Reading a nanobody interface on Glutaredoxin-C4

The most distinctive feature of this site is a phenylalanine at the end of a helix, exposed where a binder can reach it. The target is Glutaredoxin-C4 from Octopus, and the binder is a nanobody. Structures and outcomes here are both computed: treat every effect on binding as a model's reasonable guess, not a measurement.

Target sequence: MGNIEELVLSKINSKKVVIFSKSFCPFCSKAKQAFKDHIGSIITPDDYEVMELEDHPDAEKILDYLLDFTGSRTVPRVFINGVCIGGGDETVRLNCAGDLRRQLEM
Starting nanobody: QVQLQESGGGLVQAGGSLRLSCAASGRYLQFLSMGWFRQAPGKEREFVATVSLSFGTTVYADFVKGRFTLSRDNAKNMVYLQMNSLKPEDTAVYYCGARYVLRPGTSPEEYRYWGQGTQVTVSS

This is the structural model for those sequences.
Amino acid sequence: MGNIEELVLSKINSKKVVIFSKSFCPFCSKAKQAFKDHIGSIITPDDYEVMELEDHPDAEKILDYLLDFTGSRTVPRVFINGVCIGGGDETVRLNCAGDLRRQLEM
Amino acid sequence: QVQLQESGGGLVQAGGSLRLSCAASGRYLQFLSMGWFRQAPGKEREFVATVSLSFGTTVYADFVKGRFTLSRDNAKNMVYLQMNSLKPEDTAVYYCGARYVLRPGTSPEEYRYWGQGTQVTVSS
Repeated sequence: MGNIEELVLSKINSKKVVIFSKSFCPFCSKAKQAFKDHIGSIITPDDYEVMELEDHPDAEKILDYLLDFTGSRTVPRVFINGVCIGGGDETVRLNCAGDLRRQLEM
Repeated sequence: QVQLQESGGGLVQAGGSLRLSCAASGRYLQFLSMGWFRQAPGKEREFVATVSLSFGTTVYADFVKGRFTLSRDNAKNMVYLQMNSLKPEDTAVYYCGARYVLRPGTSPEEYRYWGQGTQVTVSS
């Protein structure tokens, strides 16, 4: 298992919610806000982690691996309980429909 | 490191049924796509059916649709291939293959982990 593969798989396995992100990206901000609505109720801050990529030395390798693993290298790449739910649009759509709450609960 | 163990092969008469099982062991198994490929004597390994363990998305080769069903048991990290209406042309060694990818591919070259294979022989 390569270093990037181990980094990504261990990260998404380690927390209930993991977002690969760039801090200046509006879609990333929207995804983060969708989860912040649930912190303090369904999840705690310790259940939630963001990996900001814009200054990460391996950013391009991580994005290349996310493309191979999930089918997309765009940010945000959003994982709940190890399952990729998609990007920012998918996250907002799920939250508006009440489906994000359901996935966070189980 | 992922290890795969096939079982369920054997000899069966045409029109009969078999169920193949593949057990996975190792790390991060929930992120695998895995499934079945087969190789007849003198032929290259060909895609049969695969599934994403995370999404449950399945892909079947055209020649097996309607006769074979792929299912999974994530609690046991197993996939099953139920093979019905077997034909002599289905005779082959069936291999379980796996890769860390959320959308399963159909090319054997994409897969990194392989079992030892299980022989399926369909007599006429």

Numbering runs sequentially along each chain. The phenylalanine is the target's F69. Beside it lie D68 and T70; an N-terminal stretch supplies M1, E5, E6, L9, S10 and N13; a strand supplies V83 and C84. In the starting binder, L102 in CDR3 pairs backbone to backbone with F69 and rests its side chain on F69 and T70, while V101 also touches F69. R99 forms a salt bridge with D68, and R27 forms one with E6. In CDR1, Y28 covers the N-terminal stretch and F31 reaches L9, I12, F69 and G82. F55 in CDR2 sits against V83 and C84.

Round 1 makes two edits to the binder: F to W at position 55 and V to M at position 101. So here's the deal with this variant: it is predicted to bind the target far worse, and the template stays. F55 had lain on V83 and C84, and V101 on F69. The model no longer places either new side chain reliably, so the contacts don't say which edit matters.

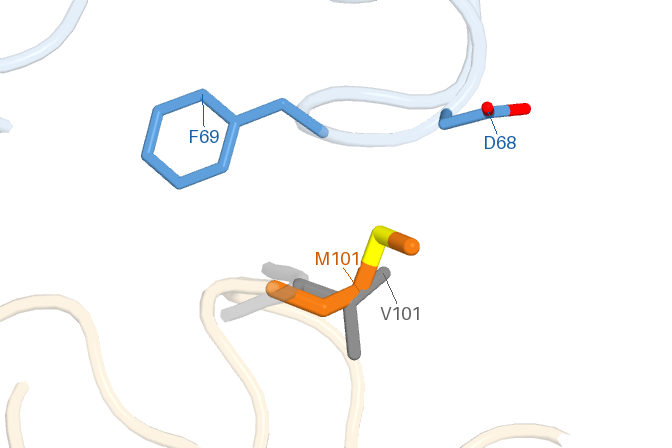
V to M at position 101, near the target's D68 and F69, with the old side chain gray, the new one orange and the target's residues blue. Here and below, any dashes link polar atoms that lie close in one sampled model; the text counts only contacts that most of the models share.

Round 2 pairs R to K at position 99 with V to M at position 101, both in CDR3. Annotation for the binder: the pair is predicted to make it bind the target far better, and it becomes the template. K99 keeps the salt bridge with D68, as its positive charge allows. M101 has only light contact with D68 and F69, where V101 had sat more firmly on F69. The contacts alone don't explain so large a gain.

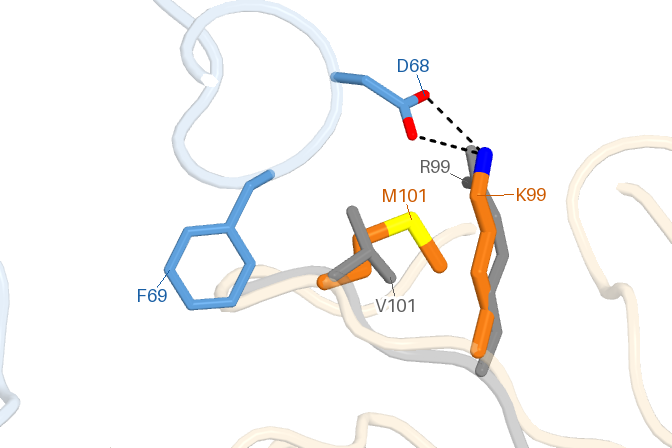
R to K at position 99 and V to M at position 101, beside the target's D68 and F69.

Round 3 makes three edits: Y to W at position 28 and F to G at position 31, both in CDR1, and F to W at position 55 in CDR2. Following them, this binder is predicted to bind the target far more strongly, and it becomes the template. W28 covers the same residues as Y28 but gives up a hydrogen bond to E6. G31 drops most of what F31 held. W55 reaches T70 and C84 and adds a hydrogen bond to the backbone of C84, while S54 now meets V83. The new polar contact may help, but the three edits can't be separated.

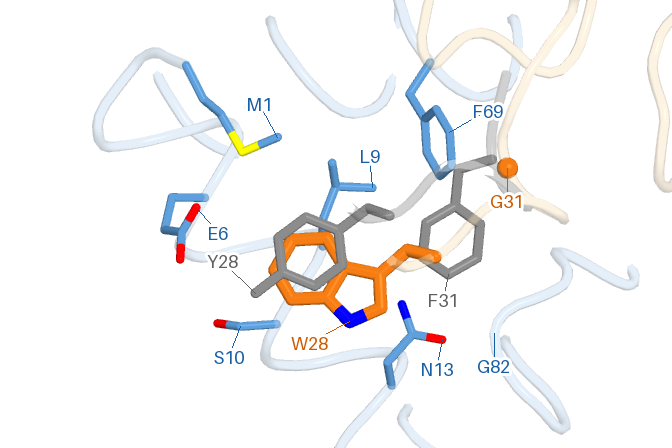
Y to W at position 28 and F to G at position 31, with the target's M1, E6, L9, S10, N13, F69 and G82.

Round 4 makes one edit, L to V at position 102 in CDR3. In this model, it appears to leave the binder far worse at binding the target, and the template stays. L102 pairs with the backbone of F69 and lies against F69, T70 and C84; V102 has no reliable placement. Valine is smaller, so it probably fills this greasy spot less well.

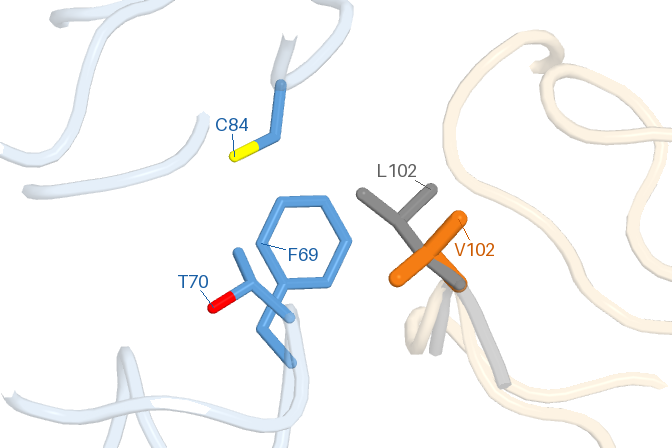
L to V at position 102, laid onto the earlier design's pose, near the target's F69, T70 and C84.

Round 5 combines G to Y at position 31 in CDR1 with R to D at position 103 and R to K at position 112, both in CDR3. For the binder in complex with the target, this is predicted to be a strongly affinity-reducing change, so the template stays. G31 made little contact, R103 touched G71, and R112 held M1 and a salt bridge with E5. None of the replacements is placed reliably. R103D reverses a charge, but the blame can't be assigned.

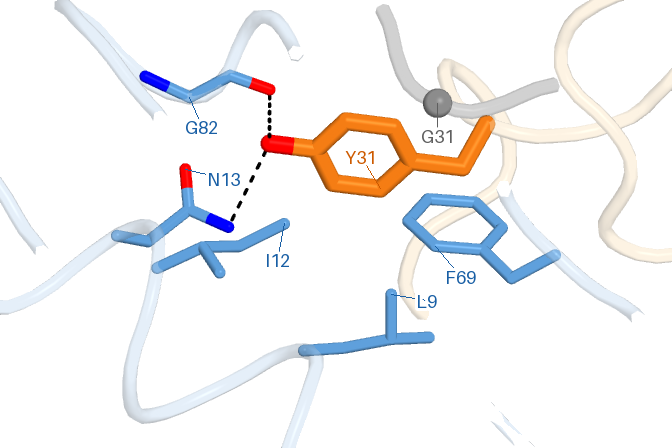
G to Y at position 31, with the target's L9, I12, N13, F69 and G82.

Round 6 makes one edit, W to L at position 28 in CDR1. So here's the deal with this variant: it is predicted to bind the target far worse, and the template stays. W28 spreads over M1, E6, L9, S10 and N13, and L28 finds no dependable position there. Leucine is greasy but smaller and not aromatic, so it likely covers less of this mixed surface.

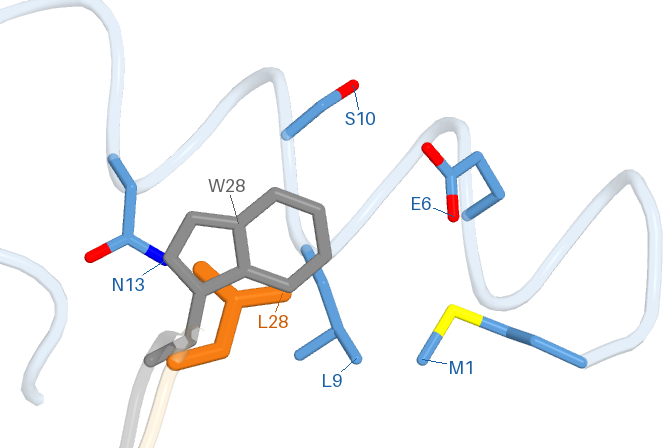
W to L at position 28, laid onto the earlier design's pose, with the target's M1, E6, L9, S10 and N13.

Round 7 makes two CDR3 edits, L to N at position 102 and R to Y at position 112. Annotation for the binder: together they are predicted to make it bind the target far worse, and the template stays. N102 keeps the backbone pairing with F69 but loses T70 and C84. Y112 has no lasting contact, so the salt bridge with E5 is gone. A polar side chain in a greasy spot and a lost charge could both contribute.

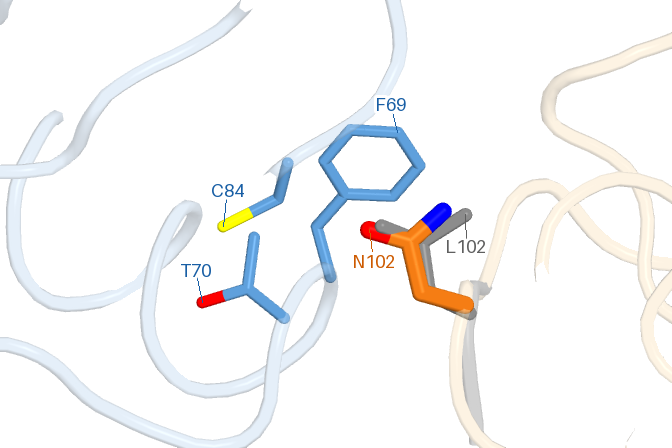
L to N at position 102, near the target's F69, T70 and C84.

Round 8 combines G to P at position 31, Y to W at position 100 and R to Y at position 112. Following these edits, this binder is predicted to bind the target far more weakly, and the template stays. Y100 had rested on M1, L9 and F69, and R112 had paired with E5. The model can't settle any of the three new residues. Tyrosine cannot supply arginine's positive charge, though that is only one possible cause.

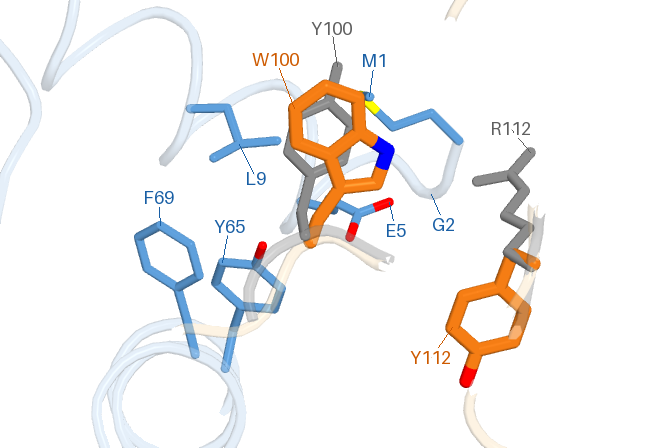
Y to W at position 100 and R to Y at position 112, laid onto the earlier design's pose, with the target's M1, G2, E5, L9, Y65 and F69.

Round 9 combines G to H at position 31, M to P at position 101 and R to I at position 103. In this model, the set appears to leave the binder far worse at binding the target, and the template stays. The old residues made modest contacts: G31 and M101 lightly near F69, R103 on G71. With no trustworthy placement for the new ones, the contacts don't explain the size of the loss.

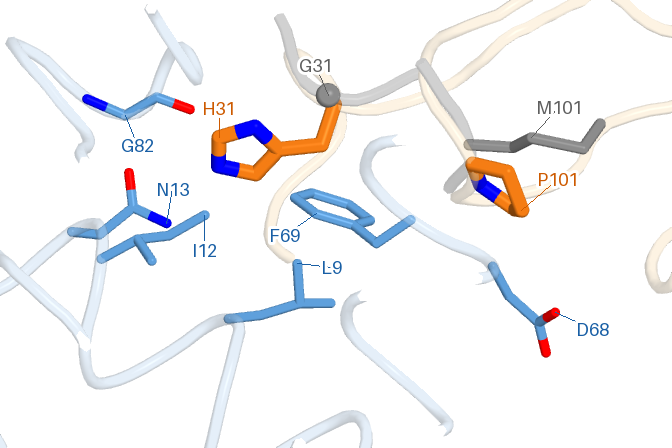
G to H at position 31 and M to P at position 101, with the target's L9, I12, N13, D68, F69 and G82.

Round 10 makes one edit, W to F at position 55 in CDR2. For the binder in complex with the target, it is predicted to be an affinity-reducing change, plainly though not drastically, and the template stays. F55 moves onto V83, giving up T70, C84 and the hydrogen bond to the backbone of C84. Phenylalanine's side chain can't make that bond, a likely part of the loss. The salt bridge between R112 and E5 also disappears.

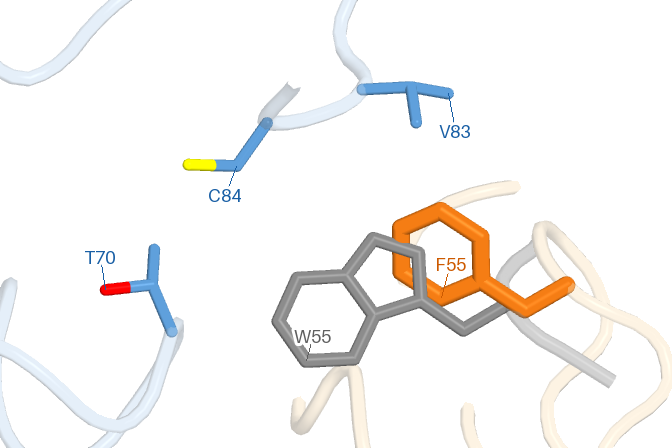
W to F at position 55, near the target's T70, V83 and C84.

Round 11 makes two edits, S to N at position 54 in CDR2 and R to N at position 103 in CDR3. So here's the deal with this variant: it is predicted to bind the target far worse, and the template stays. S54 had sat against V83 and R103 against G71; neither asparagine is placed with confidence. Asparagine is bulkier than serine and lacks arginine's charge, but the two effects can't be told apart.

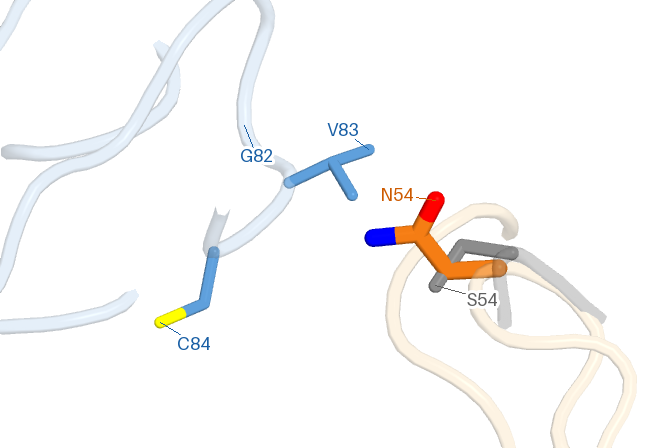
S to N at position 54, laid onto the earlier design's pose, with the target's G82, V83 and C84.

Round 12 combines W to Y at position 28, G to H at position 31 and L to V at position 102. Annotation for the binder: the trio is predicted to make it bind the target worse, by a plain margin, and the template stays. Y28 regains a hydrogen bond to E6, and H31 gains one to N13 along with contacts on L9, I12, F69 and G82. But V102 loses C84, S54 leaves V83 and W55 leaves T70. The added hydrogen bonds evidently don't compensate in the model.

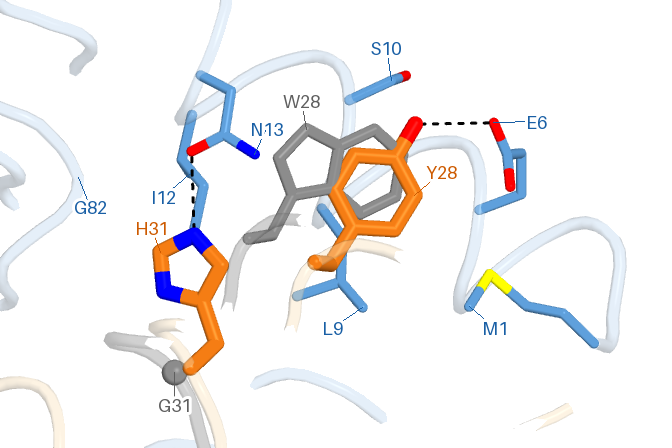
W to Y at position 28 and G to H at position 31, with the target's M1, E6, L9, S10, I12, N13 and G82.

Round 13 makes two CDR3 edits, K to R at position 99 and R to K at position 103. Following them, this binder is predicted to bind the target far more weakly, and the template stays. K99 had bridged to D68 and R103 had touched G71. Both edits preserve positive charge, yet neither residue is placed reliably, so charge alone doesn't explain the result.

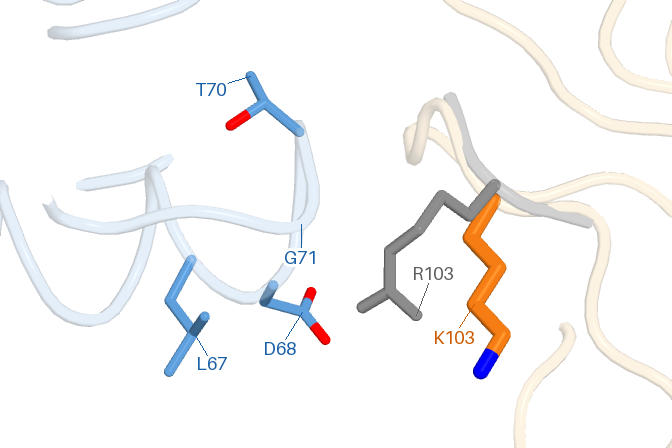
R to K at position 103, laid onto the earlier design's pose, near the target's L67, D68, T70 and G71.

Round 14 makes one edit, L to F at position 102 in CDR3. In this model, it appears to leave the binder better at binding the target, a plain gain, and it becomes the template. F102 keeps the backbone pairing with F69 and the contacts on F69, T70 and C84, and extends to F79 and V83. Q30 also picks up G82 and V83. The larger aromatic ring probably fills the greasy spot better, outweighing the loss of R27's salt bridge with E6 and W55's contact with T70.

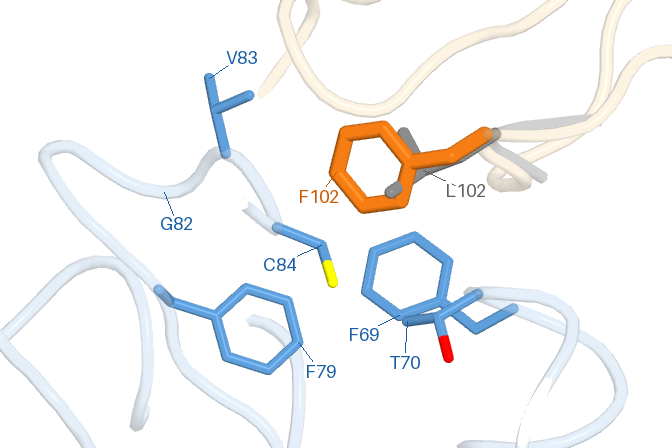
L to F at position 102, with the target's F69, T70, F79, G82, V83 and C84.

Round 15 makes two edits, W to Y at position 28 and M to V at position 101. For the binder in complex with the target, this is predicted to be a strongly affinity-reducing change, and the template stays. W28 had covered M1, L9, S10 and N13, while M101 had only grazed D68 and F69. Neither new residue settles. Tyrosine's smaller ring may cover less, but the pair isn't separated.

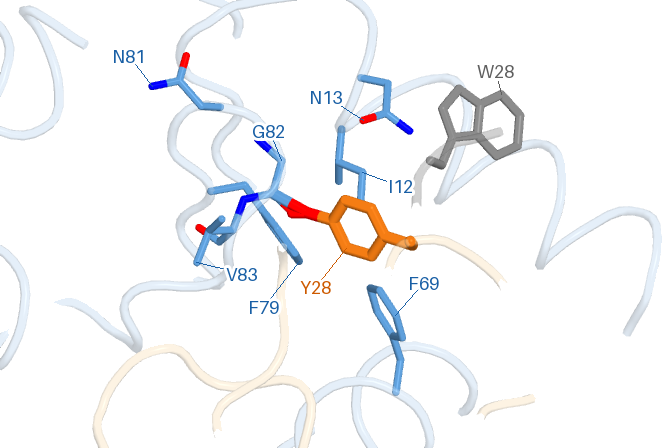
W to Y at position 28, with the target's I12, N13, F69, F79, N81, G82 and V83.

Round 16 combines S to T at position 54, Y to Q at position 100 and M to V at position 101. So here's the deal with this variant: it is predicted to bind the target far worse, and the template stays. S54 had met V83, and Y100 had lain on M1, L9 and F69. All three new residues lack a dependable placement. Glutamine has no aromatic ring to offer those greasy neighbors, which may be part of the problem.

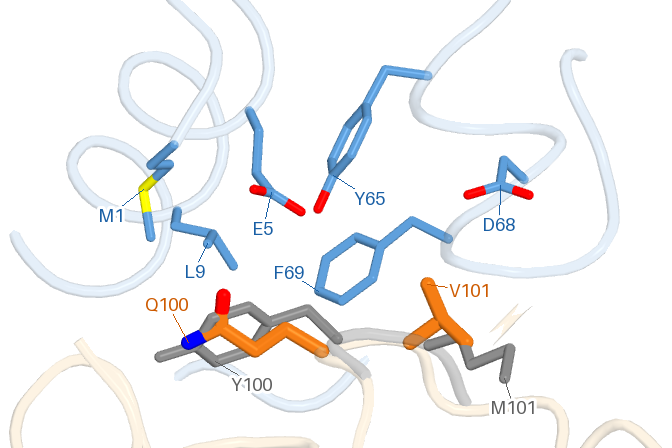
Y to Q at position 100 and M to V at position 101, laid onto the earlier design's pose, with the target's M1, E5, L9, Y65, D68 and F69.

Round 17 makes three CDR3 edits: K to R at position 99, M to G at position 101 and F to V at position 102. Annotation for the binder: together they are predicted to make it bind the target far worse, and the template stays. R99 keeps the salt bridge with D68, and R27 recovers its own with E6. V102 keeps the backbone pairing but its side chain reaches only T70, losing F69, F79, V83 and C84. That smaller side chain is a likely contributor, though not an isolated one.

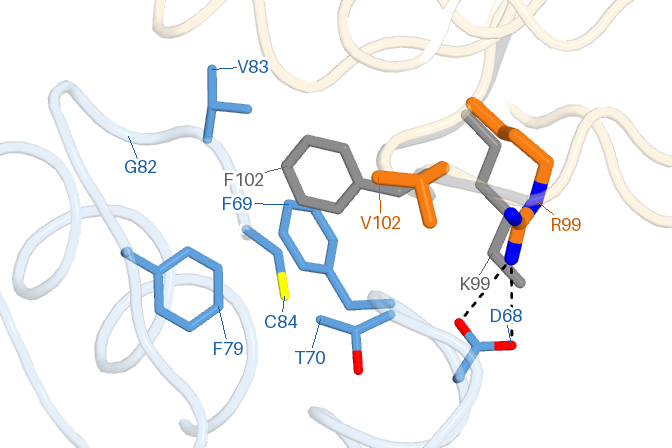
K to R at position 99 and F to V at position 102, with the target's D68, F69, T70, F79, G82, V83 and C84.

Round 18 combines Y to F at position 100, R to K at position 103 and Y to F at position 113, all in CDR3. Following these edits, this binder is predicted to bind the target far more weakly, and the template stays. The whole pose shifts. F100 keeps F69 but loses M1 and L9, K103 moves to a slight contact with E90, F113 has no steady contact, and R112 loses its salt bridge with E5. Both Y to F edits remove a hydroxyl, but the contacts don't show which edit moves the pose.

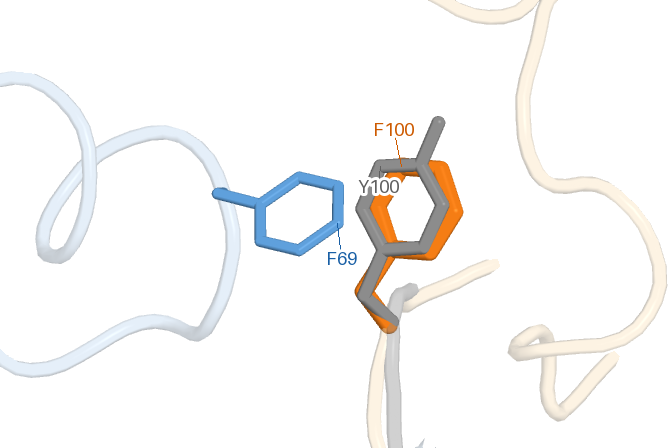
Y to F at position 100, with the old binder laid onto the new pose, near the target's F69.

The best design overall is therefore the template from round 14, predicted to bind far better than the starting nanobody. It carries W28, G31, W55, K99, M101 and F102.

Final nanobody: QVQLQESGGGLVQAGGSLRLSCAASGRWLQGLSMGWFRQAPGKEREFVATVSLSWGTTVYADFVKGRFTLSRDNAKNMVYLQMNSLKPEDTAVYYCGAKYMFRPGTSPEEYRYWGQGTQVTVSS

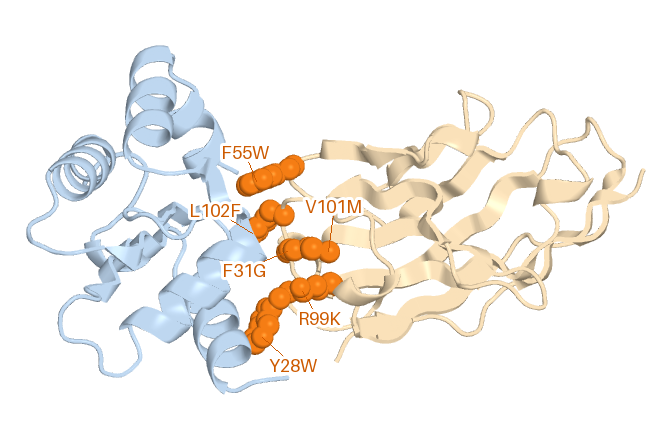
The whole final complex, with the target pale blue, the binder pale orange, and the side chains that differ from the start as orange spheres.

What this target wants, as far as the predictions favor anything, is a large aromatic side chain at binder position 102, set among F69, T70, F79, V83 and C84. Phenylalanine beats leucine there and valine alone loses badly; asparagine also fares poorly, though alongside another edit. Position 28 favors tryptophan over M1, L9, S10 and N13. Leucine alone fails, while tyrosine served in earlier templates but loses when brought back with other edits. Position 55 favors tryptophan, which can hydrogen-bond to the backbone of C84, over phenylalanine.

Charge matters at the edges. Position 99 needs a positive side chain facing D68; lysine is in the best design, and arginine can make the same bridge. Keeping R112 opposite E5 looks wise, since every variant that replaces it does worse, always with other edits present. The same caution covers Y100, S54, G31 and R103: each replacement tried in the later templates came in a losing combination, so none is condemned alone. Position 101 is less clear, because methionine appears in both a losing and a winning pair. The predictions favor avoiding small or polar side chains at 102, keeping broad aromatic cover at 28, and testing the unresolved positions one edit at a time.